Side-chain chemistry at a minibinder interface with 4a-hydroxytetrahydrobiopterin dehydratase

A protein surface that mixes aliphatic, aromatic and polar groups makes competing demands on a binder. Covering the hydrocarbon is favorable, but every polar group covered along with it gives up water and needs another partner. The site considered here, a patch of helix, strand and loop on the 4a-hydroxytetrahydrobiopterin dehydratase of Janthinobacterium, poses this problem to a minibinder of 91 residues.

The target sequence is: MNTPSTTQDLAQLSCAPRQQALGDTDIATLGALLPQWRVQNGKLCRDFGFKNYYQTLAFVNALAYMTHTQDHHPELIITYKTCAVRYDTHSVNQGAGGLSENDFICAAKADLIYYSGATTP

The starting binder sequence is: SNNDGILSREPIYDDDGRLSEEIVIFRHKGKEYAIVLKYDEKENSVSIRLYDSDGDVLFRINLISGDRSQDEVMELAKELADILYNKVMKQ

Folding the sequences together gives this model.
Amino acid sequence: MNTPSTTQDLAQLSCAPRQQALGDTDIATLGALLPQWRVQNGKLCRDFGFKNYYQTLAFVNALAYMTHTQDHHPELIITYKTCAVRYDTHSVNQGAGGLSENDFICAAKADLIYYSGATTP
Amino acid sequence: SNNDGILSREPIYDDDGRLSEEIVIFRHKGKEYAIVLKYDEKENSVSIRLYDSDGDVLFRINLISGDRSQDEVMELAKELADILYNKVMKQ
């Protein structure tokens, strides 16, 4: 599989079972494709903002669909107008956790969900 | 189908009679799931967790109460739980 060179290429990939965490070089390379995301406390994180609670719920609904199809689950922290998304992969490093390709793939897909909603009235 | 759907719903109330937890057990295509809502007084938030039959967390949400009452935030949490339930049932 070719290394993705764009966010859209990354978003087209599918999550898969992972046992090996990414090293720092790979994290930096994939992270460069996701400029709104940051690695914080070992997690890949972005806070999404919305006009109101109903738009926040609509995003959460779409994210739940994607999460289920990818079988890779974030932590969500929700206020009325924000949704903080935190990805990591618990299965890598023999269960100690870390970041895998799945975290970056799902982050890219979440970005596409967000921007498709932002362009709809 | 005939055996899919909610198997049990257990509301738990605090000493003031406010909904503080709710556990919903349901089945879809031969697998059991649980959605657990839990108000955390210390954090002033509601956790919402979807579990599969192996006990793995399939989805986790923390809903921050802000200035809303426990009753208000639990009602919003039930809306989020309905989203998770409907997603599983539509698979």

All structures and binding changes described here are computational predictions rather than experimental observations. Each mutant is made from, and compared with, the current lead, meaning the best design up to that point. Swaps always refer to the binder.

The L84N mutant is predicted to bind the target less tightly than the current lead, which is the starting design. The swap puts a polar amide in place of a leucine in the binder's helix. Neither version has a reliable placement on the target, so contacts cannot explain the loss, though asparagine is generally a poorer helix former.

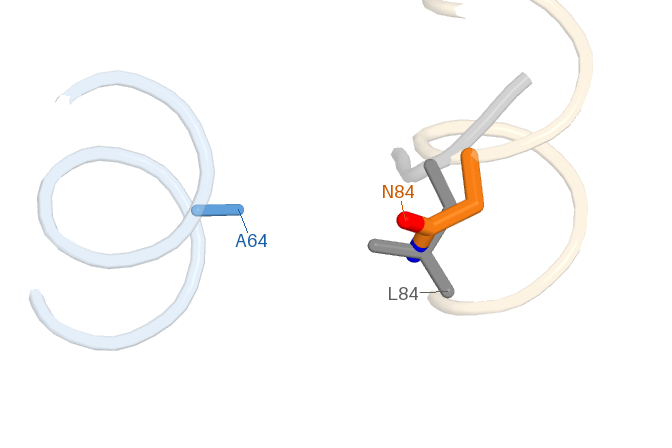
The L84N swap near target A64, with the old side chain in gray, the new one in orange and the target in blue. Here and below, any dashes link polar atoms that lie close in one sampled model; a bond that most other predictions lack is treated as absent in the text.

If the binder acquires F59I, in its fifth strand, the complex is expected to be less stable. The binding geometry is uncertain both before and after. Since both residues are hydrophobic, the size or flat face of the phenylalanine ring may be what matters.

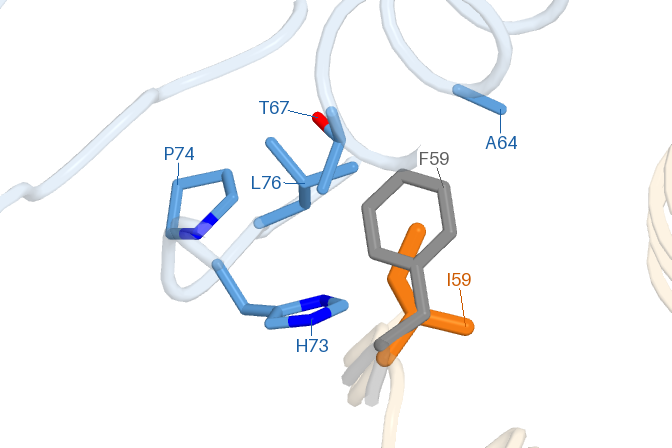
The F59I swap with target A64, T67, H73, P74 and L76.

I61E, on the same strand, seems to hurt predicted binding. There is no dependable pose to interpret, but a carboxylate would be costly to bury if this position lies away from water.

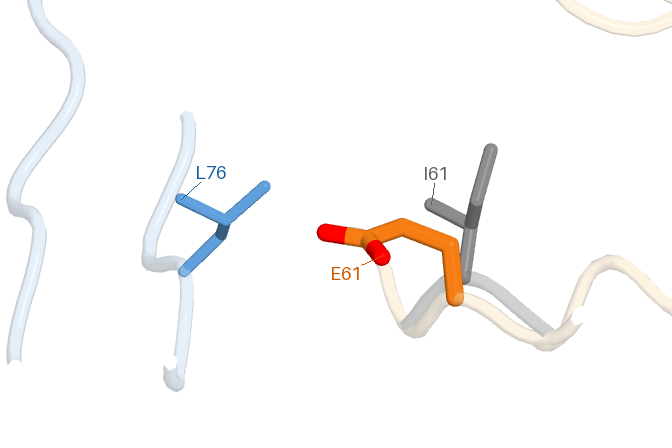
The I61E swap near target L76, with the old binder laid onto the new pose.

With I64W, the modelled complex forms less readily. This swap, farther along the fifth strand, trades a compact, strand-favoring side chain for a bulky indole. A poor fit is plausible, although the docking is too uncertain to show one.

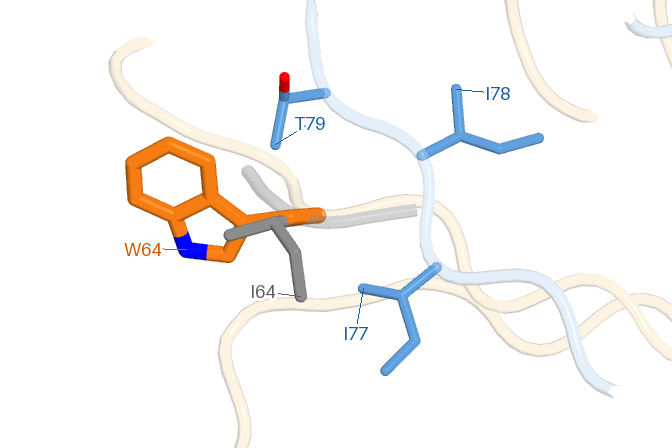
The I64W swap beside target I77, I78 and T79.

The I61Y mutant is computed to bind more weakly than the current lead, again without a settled pose. Tyrosine is uncharged, so charge alone cannot account for both losses at this position. A preference for a compact, nonpolar side chain would fit both.

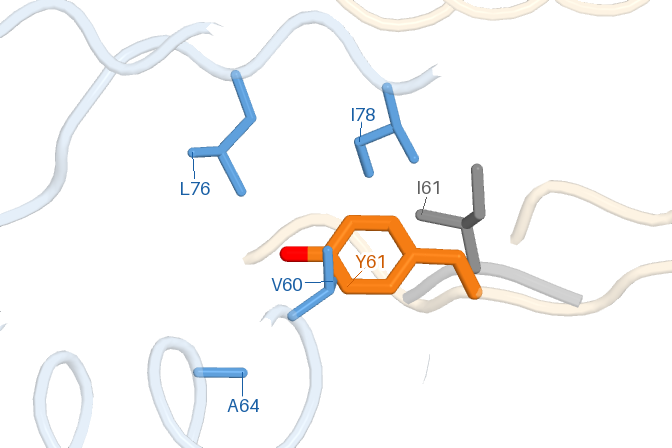
The I61Y swap with target V60, A64, L76 and I78, the old binder superimposed on the new pose.

Should the binder take on I83W, the predicted complex becomes less stable. Tryptophan keeps this helix position hydrophobic while enlarging it considerably. Excess bulk is a possible cause, but no trustworthy contacts are available to test the idea.

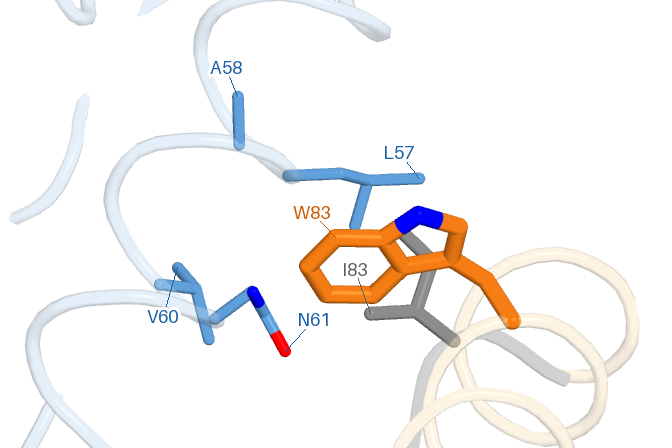
The I83W swap with target L57, A58, V60 and N61, the old binder overlaid on the new pose.

I61N appears to weaken binding in the model, and the binder's placement stays unresolved. Asparagine is neither charged nor bulky, which strengthens the inference that the aliphatic character of isoleucine is what suits this strand position.

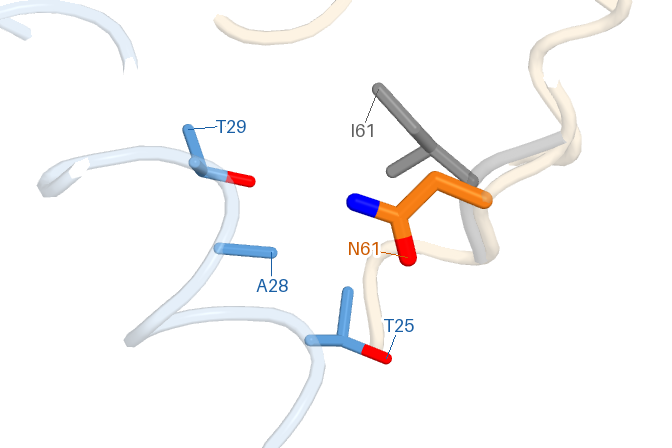
The I61N swap with target T25, A28 and T29, the old binder laid onto the new pose.

After I64T, the complex is predicted to form less readily. Threonine keeps the branched shape of isoleucine but is smaller and carries a hydroxyl. Taken with I64W, this suggests a preference for a medium-sized hydrophobic residue, although neither mutant docks clearly enough to confirm it.

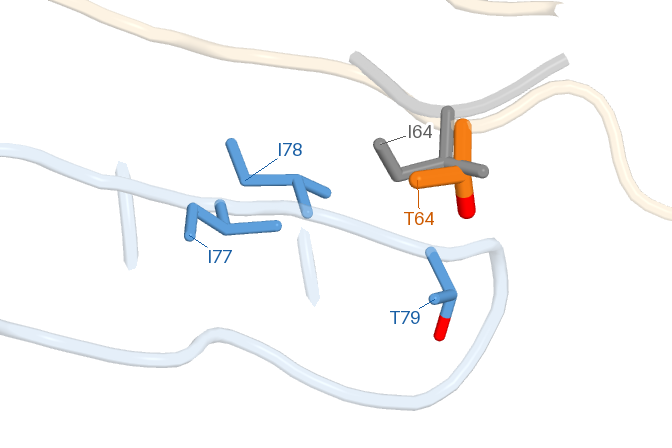
The I64T swap beside target I77, I78 and T79.

The L58M mutant is predicted to bind about as tightly as the current lead and is not kept. Its pose is likewise uncertain. This fifth-strand position apparently accepts a more flexible nonpolar chain of similar size.

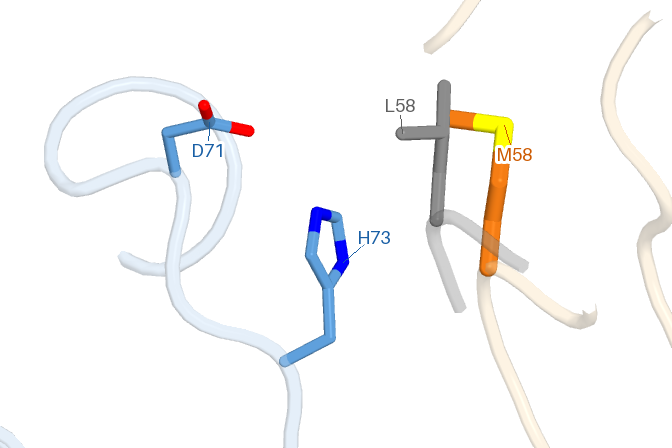
The L58M swap near target D71 and H73.

Given V57I, the complex is expected to be about as stable as before. The swap adds one methylene group in the loop preceding the fifth strand and leaves the binding mode undefined. The starting design remains the current lead.

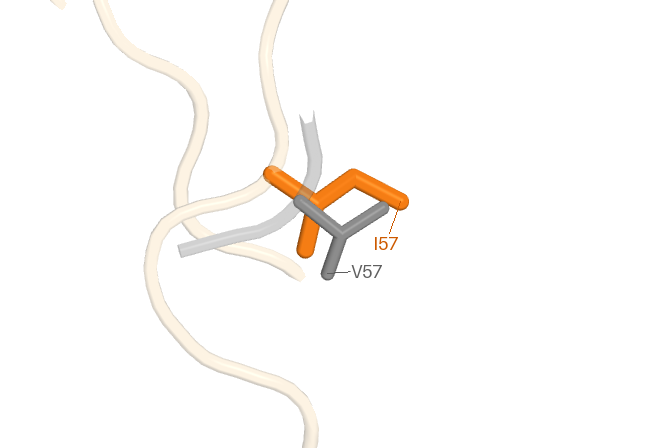
The V57I swap, with no target residue close enough to be drawn.

L76H seems to help predicted binding greatly, and this mutant becomes the current lead. With leucine at this helix position, the binder has no reliable placement. With histidine it takes up a defined one, in which binder H76 rests against target Y53 and Y80 and forms a hydrogen bond to the latter. Leucine can offer these tyrosines only hydrocarbon, whereas an imidazole offers both a flat ring and nitrogens capable of hydrogen bonding. Because such bonds are directional, the combination plausibly favors one orientation of the binder over its alternatives.

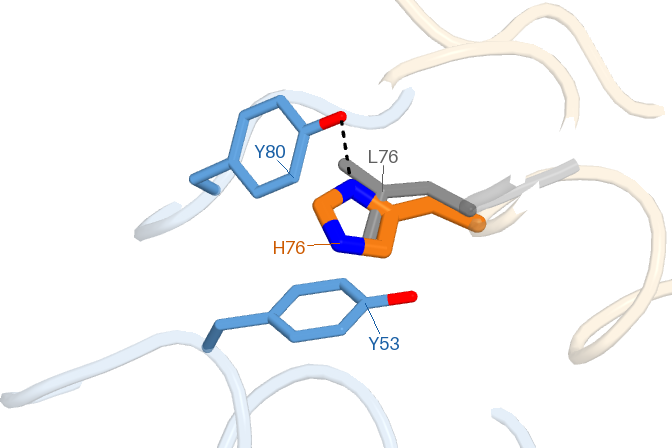
The L76H swap with target Y53 and Y80.

With S65G and L80I together, the modelled complex forms more readily, and both swaps are carried forward. Binder position 65, in a loop, only grazes target Y80 as either serine or glycine. In the helix, binder L80 sits against target L57 and I78, while its replacement makes lighter contact with these two and with target Y53. Elsewhere, binder L58 comes to lie against target H73 and binder K87 gains a hydrogen bond to target N61, while binder F59 loses contact with target L76. Glycine's backbone freedom and isoleucine's different shape may let the binder settle differently, but neither swap can be credited separately.

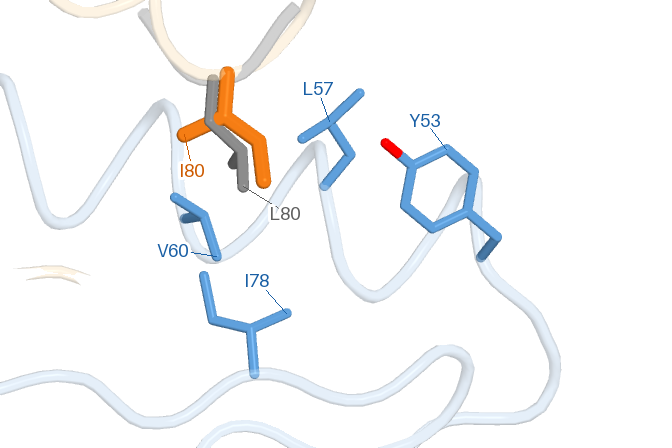
The L80I swap with target Y53, L57, V60 and I78.

The K90A mutant is computed to bind about as well as the current lead, which is retained. Neither lysine nor alanine makes a persistent target contact from this position near the end of the helix, so there is presumably little to lose by removing the charge.

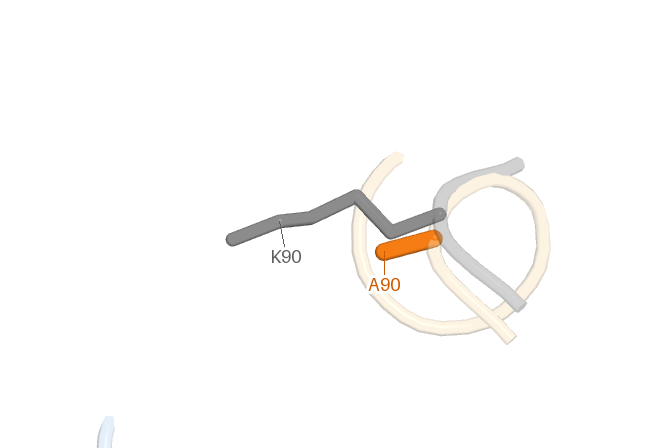
The K90A swap, with no target residue near enough to appear.

If the binder acquires both I61D and R68Y, the complex is expected to be far less stable, and the pair is dropped. In the current lead, binder I61 nestles against target L76 and I78, and the binder's loop residue R68 lies against target Y80. The mutant no longer has a well-defined pose. Placing a short, charged aspartate against two aliphatic side chains is a likely cause, consistent with the losses for glutamate, tyrosine and asparagine at this position. R68Y is not tested alone, however, and may contribute.

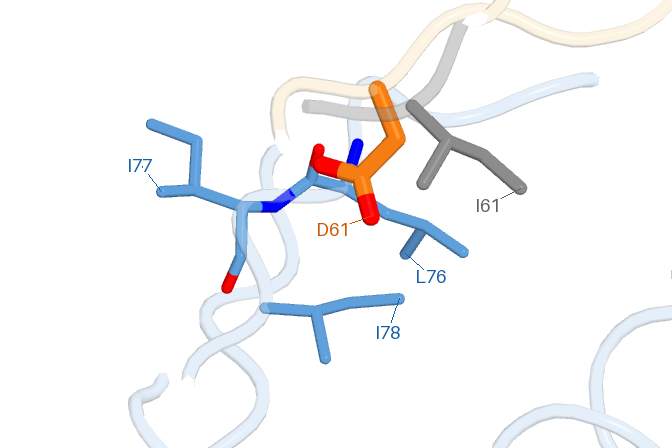
The I61D swap with target L76, I77 and I78, the mutant laid onto the earlier design's pose.

K87A appears to strengthen predicted binding and is carried into the current lead. The lysine, in the binder's helix, forms a hydrogen bond to target N61 and touches target A64 and Y65, whereas alanine keeps only the contact with A64. New contacts arise around it, with binder I83 meeting target V60, binder V88 meeting target H68 and binder K90 meeting target Y65, although a backbone hydrogen bond between binder L58 and target H73 is lost. The small, helix-favoring alanine probably lets the two helices fit together more closely. An exposed hydrogen bond competes with water and may be worth less than that broader packing.

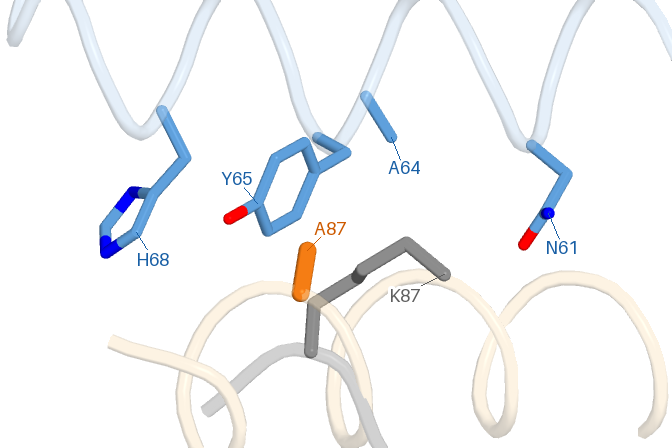
The K87A swap with target N61, A64, Y65 and H68.

When K90A is made in this new background, the complex is predicted to form about as readily as before, and the lysine stays. Binder K90 now touches target Y65, but so does alanine. The contact therefore seems to need only the base of the side chain.

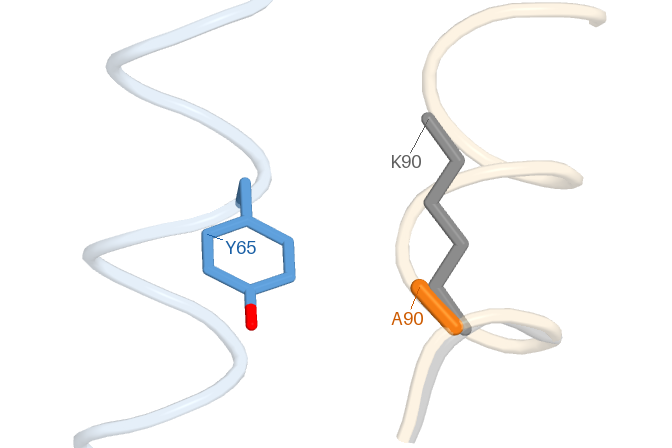
The K90A swap beside target Y65.

The L58I mutant has about the same predicted affinity as the current lead and is not adopted. Both isomers lie against target H73. The isoleucine version adds a backbone hydrogen bond to that residue, and binder F59 gains contacts with target P74 and L76. These additions bring no clear benefit, and the contacts alone do not show why.

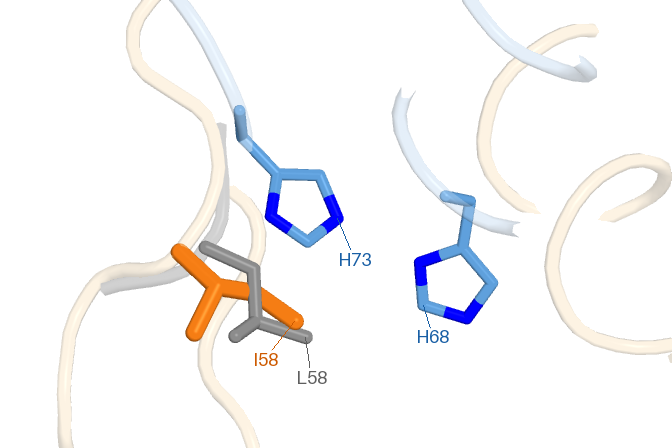
The L58I swap near target H68 and H73.

Should the binder take on N62L, the modelled complex stays about as stable, and the current lead is unchanged. Asparagine and leucine form the same backbone-to-backbone hydrogen bonds with target L76 and I78, pairing the binder's fifth strand with the target's strand. Since these bonds use only main-chain atoms, the side chain presumably has some freedom to vary.

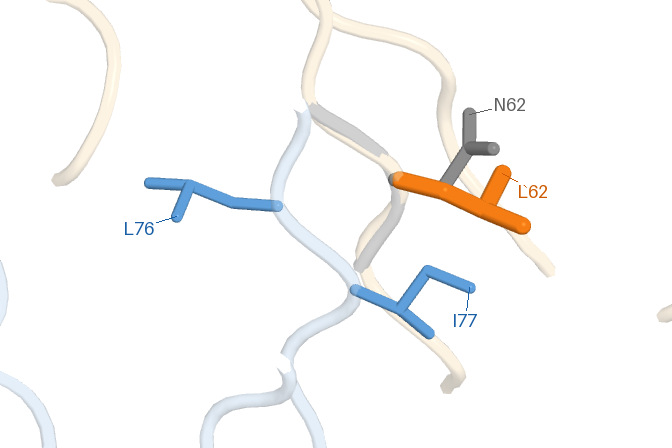
The N62L swap beside target L76 and I77.

The combination of G65F and I83N seems to hurt predicted binding severely and is not kept. Where the loop glycine only brushes target Y80, phenylalanine presses against target Y53, T79 and Y80. In the helix, binder I83 covers target V60 and N61, while asparagine touches and hydrogen-bonds to N61 but gives up V60. Binder L63 and H76 both lose their packing against target Y80, and binder I64 loses target T79. At the other end of the strand, binder L58 gains a backbone hydrogen bond to target H73, and binder F59 reaches target P74 and L76.

The new ring may displace established contacts around target Y80, while the amide may be a poor substitute for hydrocarbon beside target V60. Either effect, or both, could underlie the loss.

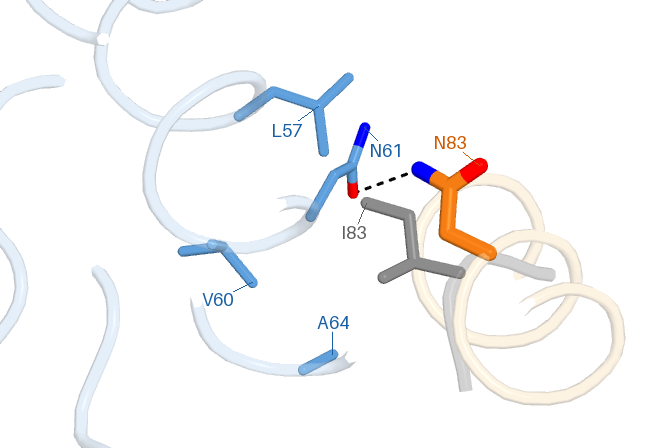
The I83N swap with target L57, V60, N61 and A64.

The best design overall carries S65G, L76H, L80I and K87A. It is predicted to bind far better than the starting design, and its interface is modelled with confidence.

Its sequence is: SNNDGILSREPIYDDDGRLSEEIVIFRHKGKEYAIVLKYDEKENSVSIRLYDSDGDVLFRINLIGGDRSQDEVMEHAKEIADILYNAVMKQ

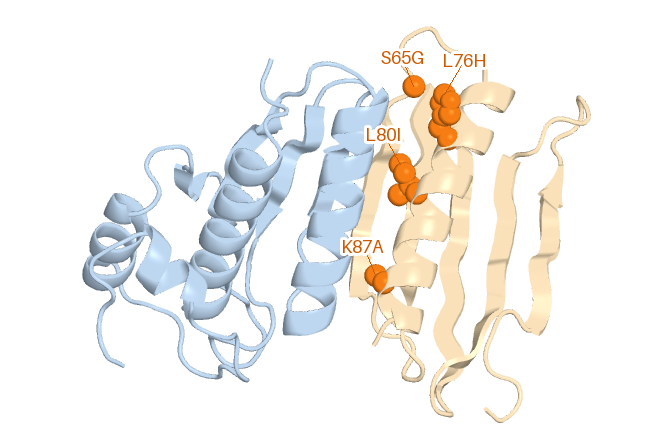
The whole final complex, with the target in pale blue, the binder in pale orange and the side chains that differ from the start as orange spheres.

The predictions favor a binder that meets this target with a strand and a helix. Along the strand, binder R60, N62 and I64 pair through their backbones with target L76 and I78. The preferred side chains are an aromatic ring at binder position 59, against target A64, T67 and H73, and isoleucines at positions 61 and 64, the first against target L76 and I78 and the second against target I77 and T79. Binder positions 58 and 62 tolerate the nonpolar alternatives tried.

Along the helix, the clearest preference is for histidine at binder position 76, which engages target Y53 and Y80. Binder E79 adds a hydrogen bond to the first tyrosine, and binder L63 and R68 lie against the second. Aliphatic residues at binder positions 80 and 83 cover target L57 and V60, and alanine is favored over lysine at position 87, opposite target A64. Binder V88 and Q91 extend the interface to target H68 and T69, while the charge at binder position 90 appears dispensable.

The predictions argue against polar, charged or bulky replacements for binder I61 and I64, against losing the ring of F59, and against tryptophan at position 83 or asparagine at 84, although these results come from uncertain poses. They also disfavor a large residue at binder position 65 combined with a polar one at 83. What they favor throughout is compact hydrocarbon against the target's aliphatic surface, backbone pairing along its strand, and a hydrogen-bonding ring beside its tyrosines.